# Substitutions in a minibinder against an Rrf2-like regulator

The target is an Rrf2-like transcriptional regulator protein from Bacteroidota.

Target sequence: MILSKSCEYAIRAVVYVAAKTVKEERVGIIEIAEAIGSPVAFTGKILQTLTRKKVLASSKGPNGGFYIIDPASVYLIDIVRAMDGNEIFTACVIGLTTCSAERPCPMHHQMKPIRDQLRIDFSNRSVYEMVQAFEENNYFLK

Starting binder sequence: SPIIRRIRELLEELRRYGAPTEEMEENLEGFARMLEEAEEAIRRNEGEELEEAIDDLEDAESFSELFAGYLERKLRAAQ

The two are predicted to dock like this:
């Protein structure tokens, strides 16, 4: 599995929240947890992380909930970095901390193009585009 | 914690009415851990991390309150 379980659920949560945001709605933790098929407390920790990293915003009060300020300016890579950091795009496959073009591990030259392409692809898919695809097609979040 | 005790009480009442509570009990355990982790981080009292820990505690309390409200609605429906 390329992404952590938390990151997988975070992507589902962000797409769901964004779908509500484009309809000018805010959404609470219980509804998000149900929509993505995740325990409420686990969903809570994910939402805390996403809000701290400014992928999501929240407001309190009776009309409060989670939303995204601008879904067109948030990308898949932003969610991945918020949850899992940058290691999927840069880390040595065998764990060397100094692996680079100047000090390659045995797998460096084979893996670098793959990580680079992943970074490029994740940088080119906005949350808004994911919502549009979700709303126009039979895509699933659970 | 008062909110955790209230959630426990709501779960006991739901159990008395025959409601399946396994997922709700897992959520209670999750919220209890969130509260404990935030309280521990506050006890460490480490600069900028303290502000984050206070925010985490407020979130854990808010999520727990929303969950308690959800359980109250479930209990009312069962009665």
């Amino acid at each position: 599995m390329i992404l952590s379980k938390s990151c997988e659920y975070a992507i589902r949560a962000v797409v769901y929240v964004a779908a509500k945001t484009v309809k000018e709605e805010r959404v609470g933790i219980i509804e998000i947890a149900e929509a993505i098929g995740s325990p409420v407390a686990f969903t809570g920790k994910i939402l805390q992380t996403l809000t701290r990293k400014k992928v999501l915003a929240s407001s309190k009060g009776p009309n409060g909930g989670f939303y995204i300020i601008d879904p067109a300016s948030v990308y898949l890579i932003d969610i991945v970095r918020a949850m899992d950091g940058n290691e999927i795009f840069t880390a040595c496959v065998i764990g060397l901390t100094t692996c680079s073009a100047e000090r390659p591990c045995p797998m460096h030259h084979q893996m670098k193009p793959i990580r680079d392409q992943l970074r490029i692809d994740f940088s080119n898919r906005s949350v808004y585009e994911m919502v549009q695809a979700f709303e126009e097609n039979n895509y699933f979040l659970k | 914690s008062p909110i955790i005790r209230r959630i426990r009480e709501l779960l006991e009442e739901l159990r008395r009415y025959g409601a399946p509570t396994e997922e709700m009990e897992e959520n209670l355990e999750g919220f209890a851990r969130m509260l404990e982790e935030a309280e521990e981080a506050i006890r460490r009292n480490e600069g900028e991390e303290l502000e984050e820990a206070i925010d985490d505690l407020e979130d854990a309390e808010s999520f727990s309150e929303l969950f308690a409200g959800y359980l109250e609605r479930k209990l009312r429906a069962a009665q």

Every structure and outcome described here is a computational prediction, not a laboratory measurement.

## The contact face of helix 3

Round 1 tests Y70A. Against the target, this form is predicted to perform far worse than its parent, the starting design. Binder Y70 rests against target I30, whereas the alanine variant has no reliable bound position. A methyl group probably cannot cover the nonpolar surface that the ring reaches.

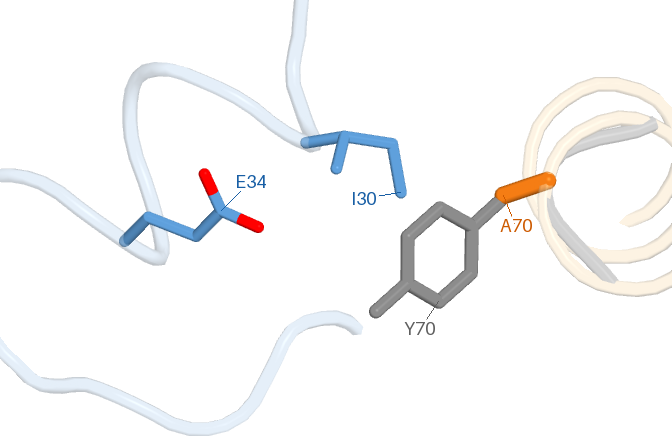
Y70A is overlaid on the parent's pose near target I30 and E34, with the old side chain gray, the new one orange and target residues blue. Each close-up shows one of several predicted models, with close polar atoms joined by dashes; the description keeps to bonds found in a majority of the models.

In round 2, with D56L, the binder is expected to hold the target much less firmly. Binder D56 forms a salt bridge with target R52 and a backbone hydrogen bond with target Q48. With leucine, the placement of the binder becomes uncertain, plausibly because a hydrocarbon side chain cannot balance the arginine's charge.

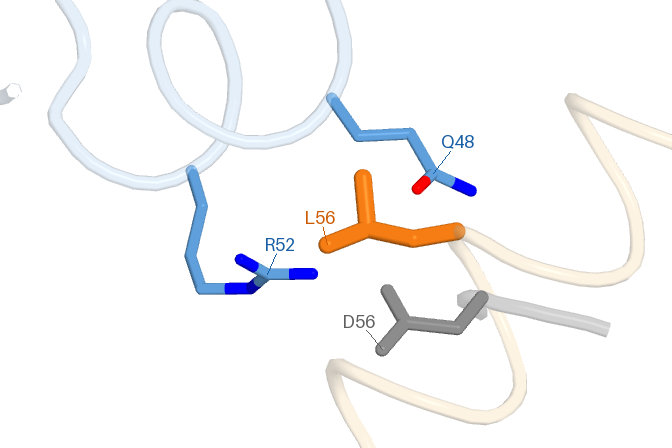
D56L is overlaid on the parent's pose beside target Q48 and R52.

Round 3 introduces F63L: predicted binding deteriorates sharply. Binder F63 lies against target I29, G44, Q48 and F66, and the leucine variant gives no convincing complex. Both side chains are nonpolar, which suggests that this site needs the size and flat shape of the ring. The parent is unchanged.

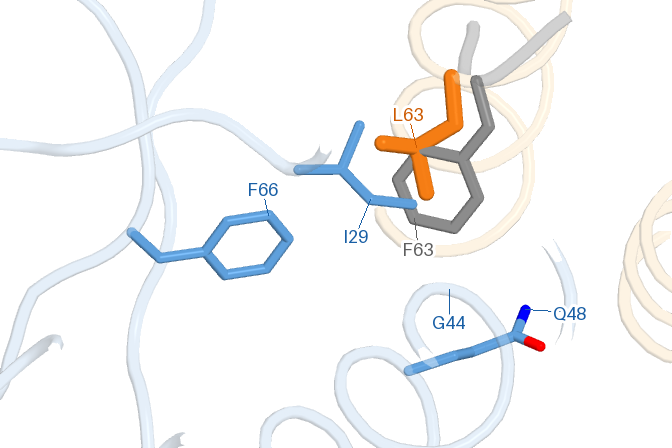
F63L is shown with target I29, G44, Q48 and F66.

## Helix 2 and its surroundings

Round 4 makes F31K, which in silico should greatly lower affinity. Binder F31 covers target V40 and A41, but the lysine variant cannot be docked with confidence. Burying a charge against these nonpolar residues would be costly, a likely reason for the loss.

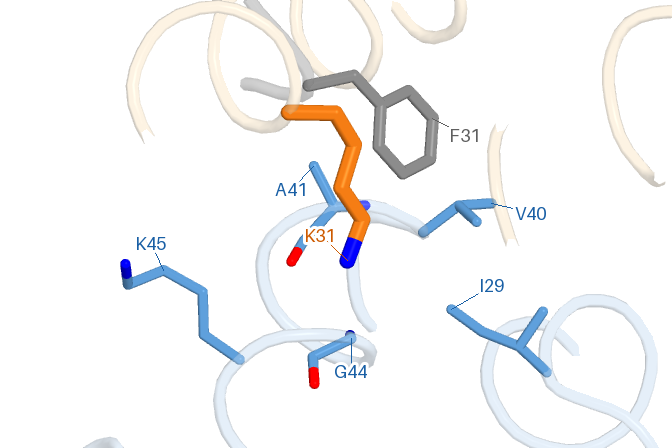
F31K is overlaid on the parent's pose with target I29, V40, A41, G44 and K45.

In round 5, the M34E form is predicted to perform far worse than the parent. Binder M34 lies along target K45. Although glutamate could in principle pair with that lysine, no dependable binding mode emerges. Nonpolar contact with the lysine's carbon chain may matter more here than charge.

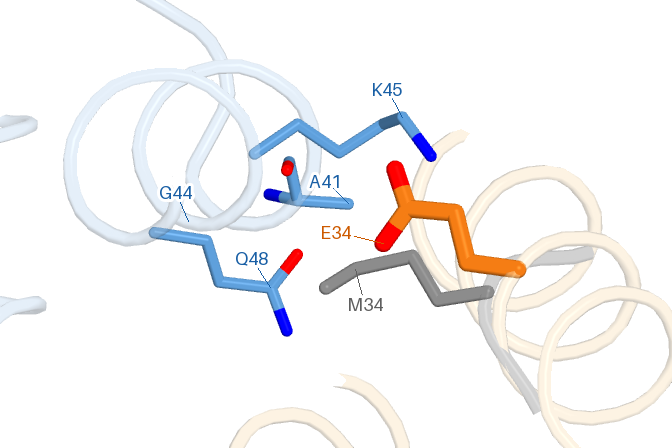
M34E is overlaid on the parent's pose with target A41, G44, K45 and Q48.

With N27I and D56Q together in round 6, the modelled hold on the target is much weaker. Binder N27 touches target V40 and hydrogen bonds to the backbone of target V40 and A41. Isoleucine has no polar side-chain group for such bonds, while glutamine on helix 3 lacks the charge that paired with target R52. The complex is poorly defined, and either substitution could be responsible.

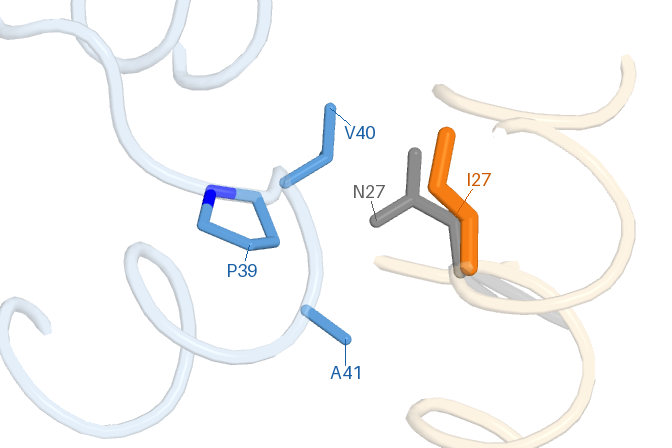
N27I is overlaid on the parent's pose beside target P39, V40 and A41.

Round 7 introduces A32L: computed binding deteriorates steeply. Binder A32 makes no consistent contact with the target, yet the variant has no trustworthy bound position. The contacts do not explain this, though the larger side chain might disturb the binder's own packing. The starting design remains the parent.

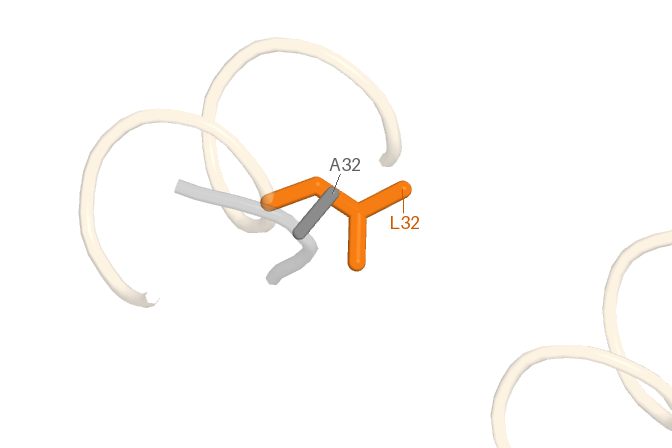
A32L is overlaid on the parent's pose, with no target residue near enough to draw.

## The target's strands and their connecting loop

Round 8 makes S62W, which in silico should raise affinity. Binder S62, on helix 3, has no lasting partner on the target, whereas tryptophan reaches target S58, S59, K60, G65 and F66. Covering this surface apparently outweighs the loss of the hydrogen bond between binder N27 and target A41. The S62W variant becomes the parent.

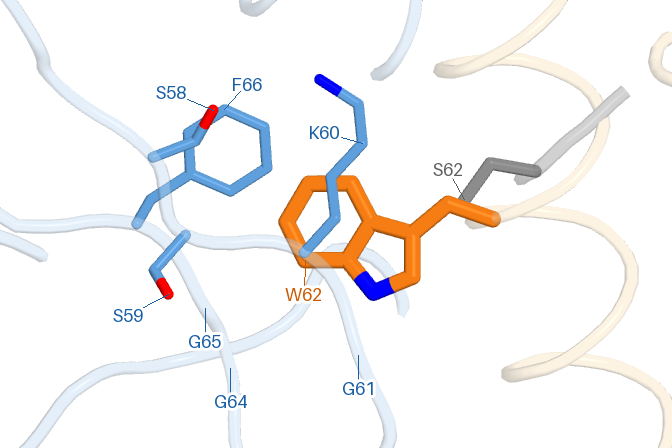
S62W is shown with target S58, S59, K60, G61, G64, G65 and F66.

In round 9, the form carrying D59L and W62M is predicted to perform far better than the parent. Binder D59 touches target Q48 and forms a salt bridge with target K60. Leucine gives up that charge pair and nestles against target Q48, T51 and F66. Binder M62 keeps only target F66 among the tryptophan's partners.

Elsewhere, binder N27 regains its hydrogen bond to target A41, and binder N27 and M34 both come into contact with that alanine. Better nonpolar packing is a plausible explanation, but this round alone cannot divide the credit. Both substitutions pass into the new parent.

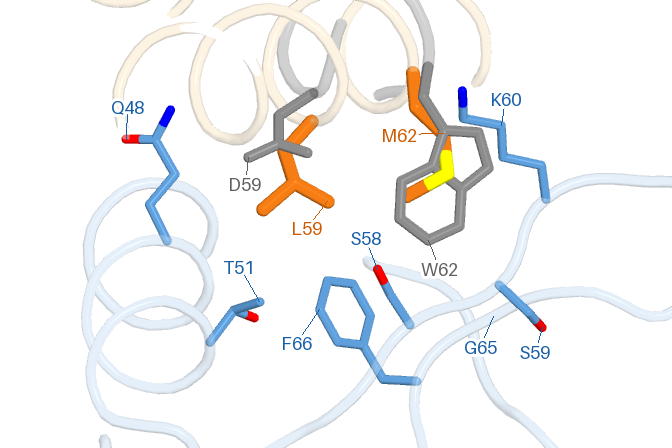
W62M and D59L are shown with target Q48, T51, S58, S59, K60, G65 and F66.

## Along the target helix from V40 to R52

In round 10, with N27F, the binder is expected to hold the target far less firmly. The parent's asparagine fits against target V40 and A41 and bonds to their backbone, while the variant finds no well-defined placement. A bulky ring with no hydrogen-bonding group probably suits this site poorly.

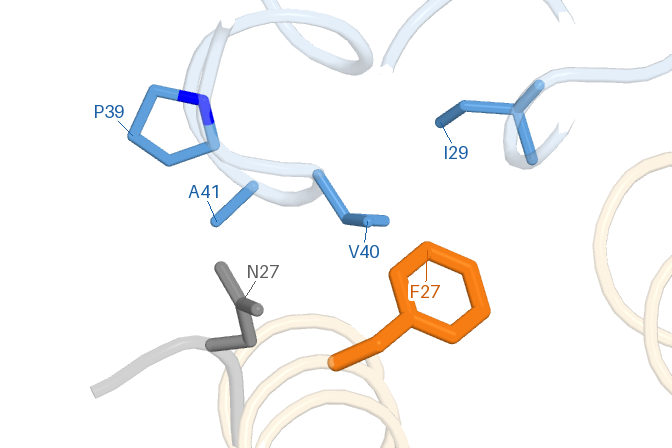
N27F is shown with target I29, P39, V40 and A41.

Round 11 pairs N27V with E52W: predicted binding falls far below that of the parent. Binder V27 still touches target V40 but loses the backbone hydrogen bonds, and binder W52 leans on target R52 as the glutamate does. Binder F31 also loses contact with target A41, as does binder L66 with target I29. The missing hydrogen bonds are a likely cause, although E52W may contribute.

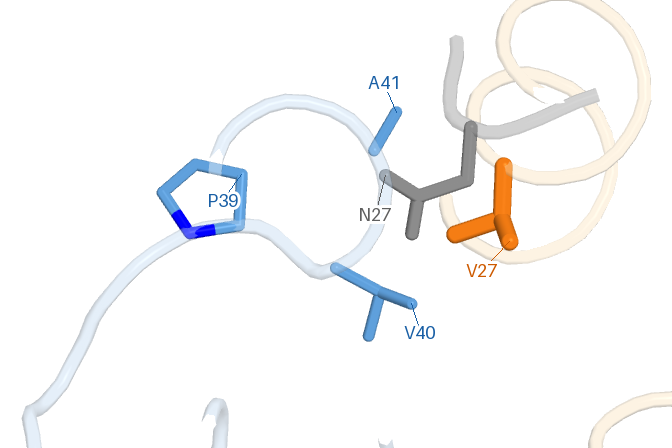
N27V is shown with target P39, V40 and A41.

Round 12 makes N27E, which in silico should leave affinity about the same. Glutamate keeps the hydrogen bonds to the backbone of target V40 and A41, while its packing shifts to target P39 and V40. Set beside the nonpolar replacements, this suggests that an oxygen able to accept hydrogen bonds matters more than exact length or charge. The parent keeps N27.

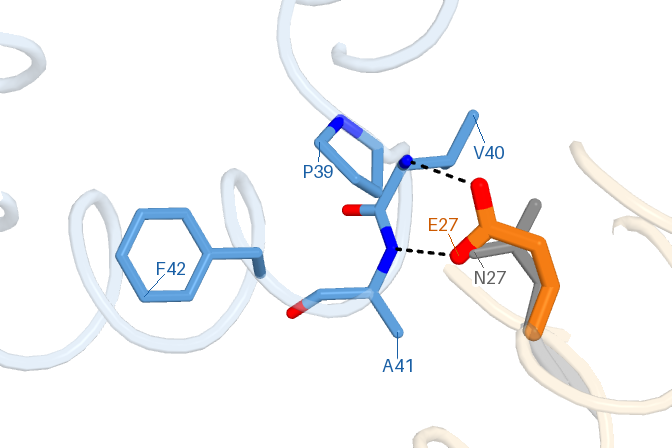
N27E is shown with target P39, V40, A41 and F42.

In round 13, the E52N form is predicted to perform on a par with the parent. Both side chains sit against target R52, so a negative charge seems dispensable here, perhaps because binder D56 already pairs with the arginine. The substitution is not carried forward.

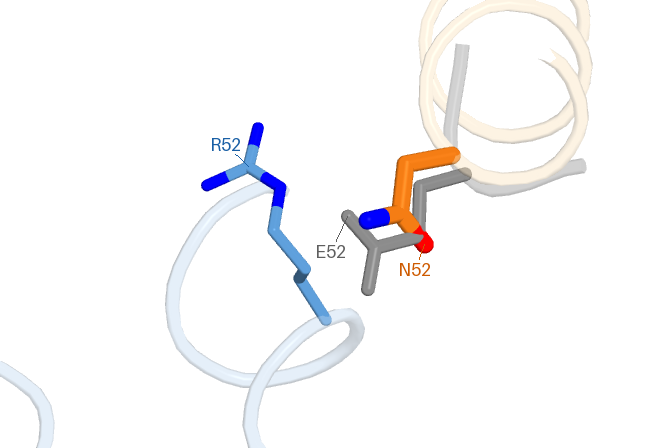
E52N is shown beside target R52.

With M34Q and A60N in round 14, the modelled grip on the target is much looser. In this parent, binder M34 spans target A41, G44, K45 and Q48, while binder A60 only grazes target Q48. The variant cannot be placed reliably. Each substitution replaces a nonpolar group with an amide that may be hard to bury, and their effects cannot be separated. Neither is kept.

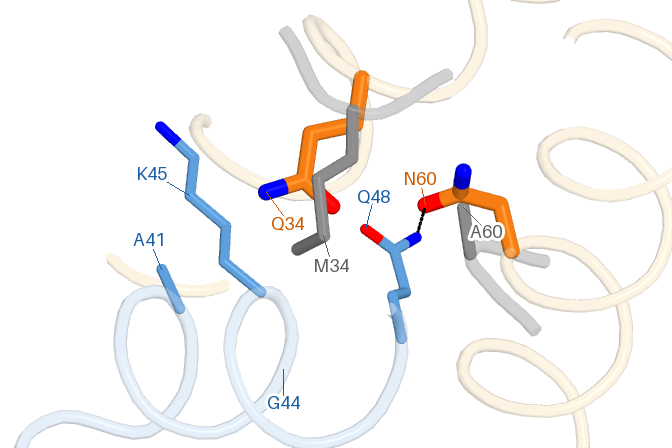
M34Q and A60N are shown with target A41, G44, K45 and Q48.

## Around target K60 and V40

Round 15 introduces M62W: predicted binding improves over the parent. Methionine touches only target F66, whereas tryptophan spreads over target S58, S59, K60, G61, G64, G65 and F66 and hydrogen bonds to the backbone of target G61. The glycines probably let the flat ring approach the main chain closely.

Neighboring contacts rearrange. Target K60 exchanges its salt bridge with binder E58 for one with binder D55, and now rests against binder E58 and L59. Binder L59 loses contact with target F66, and binder M34 with target A41.

This variant becomes the parent. It differs from the round 8 design only by D59L, so the predicted gain in round 9 can now be attributed to the leucine, which appears to have masked a cost from W62M.

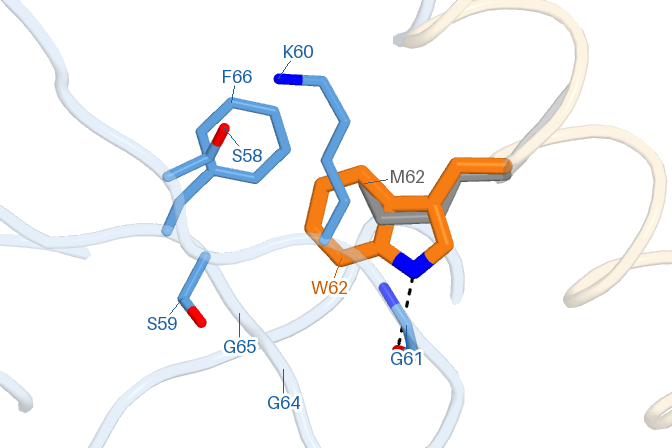
M62W is shown with target S58, S59, K60, G61, G64, G65 and F66.

Round 16 combines N27D and D55E, which in silico should make little difference to affinity. Binder D27 preserves the asparagine's packing and backbone hydrogen bonds at target V40 and A41. Binder E55 keeps the salt bridge with target K60 and adds a contact with target T51. Both substitutions seem to conserve the chemistry that counts, and the parent stays as it is.

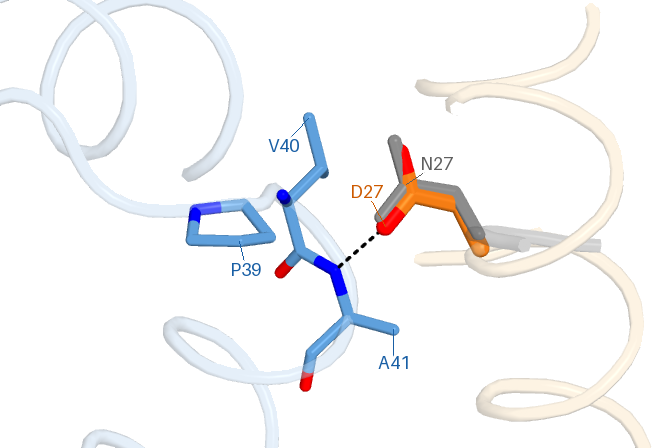
N27D is shown with target P39, V40 and A41.

## The whole interface

The best design is that of round 15, which carries D59L and S62W relative to the start. It is predicted to bind far better than the starting design, with a confidently modelled interface.

Final binder sequence: SPIIRRIRELLEELRRYGAPTEEMEENLEGFARMLEEAEEAIRRNEGEELEEAIDDLELAEWFSELFAGYLERKLRAAQ

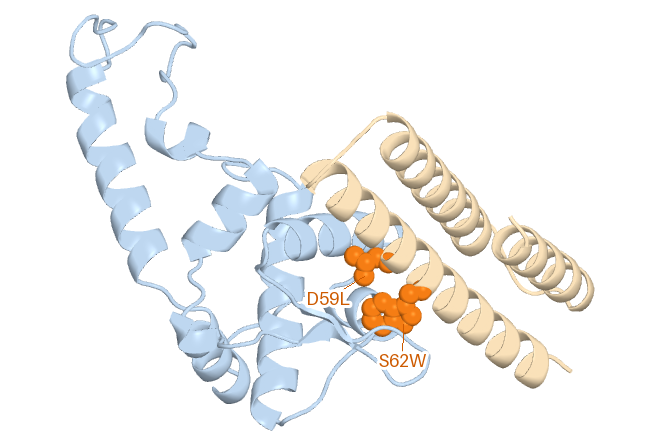
The final complex shows the target in pale blue and the binder in pale orange, with side chains that differ from the start as orange spheres.

The predictions favor a largely nonpolar face across binder helices 2 and 3. Binder F31, F63 and Y70 supply aromatic rings for the surface around target I29, I30, V40 and F66, and binder M34 lies along target K45. The gains come from leucine at binder position 59, against target Q48 and T51, and tryptophan at binder position 62, against the target's strands and glycine-rich loop.

Polar groups are favored where they have specific partners. Binder position 27 suits a hydrogen-bond acceptor (N, E or D) facing the backbone of target V40 and A41, and binder position 56 suits aspartate opposite target R52. Binder position 52 tolerates a neutral amide. The predictions argue against shrinking the rings at binder positions 63 and 70, placing charge at 31 or 34, making 27 or 56 nonpolar, and enlarging binder A32 to leucine.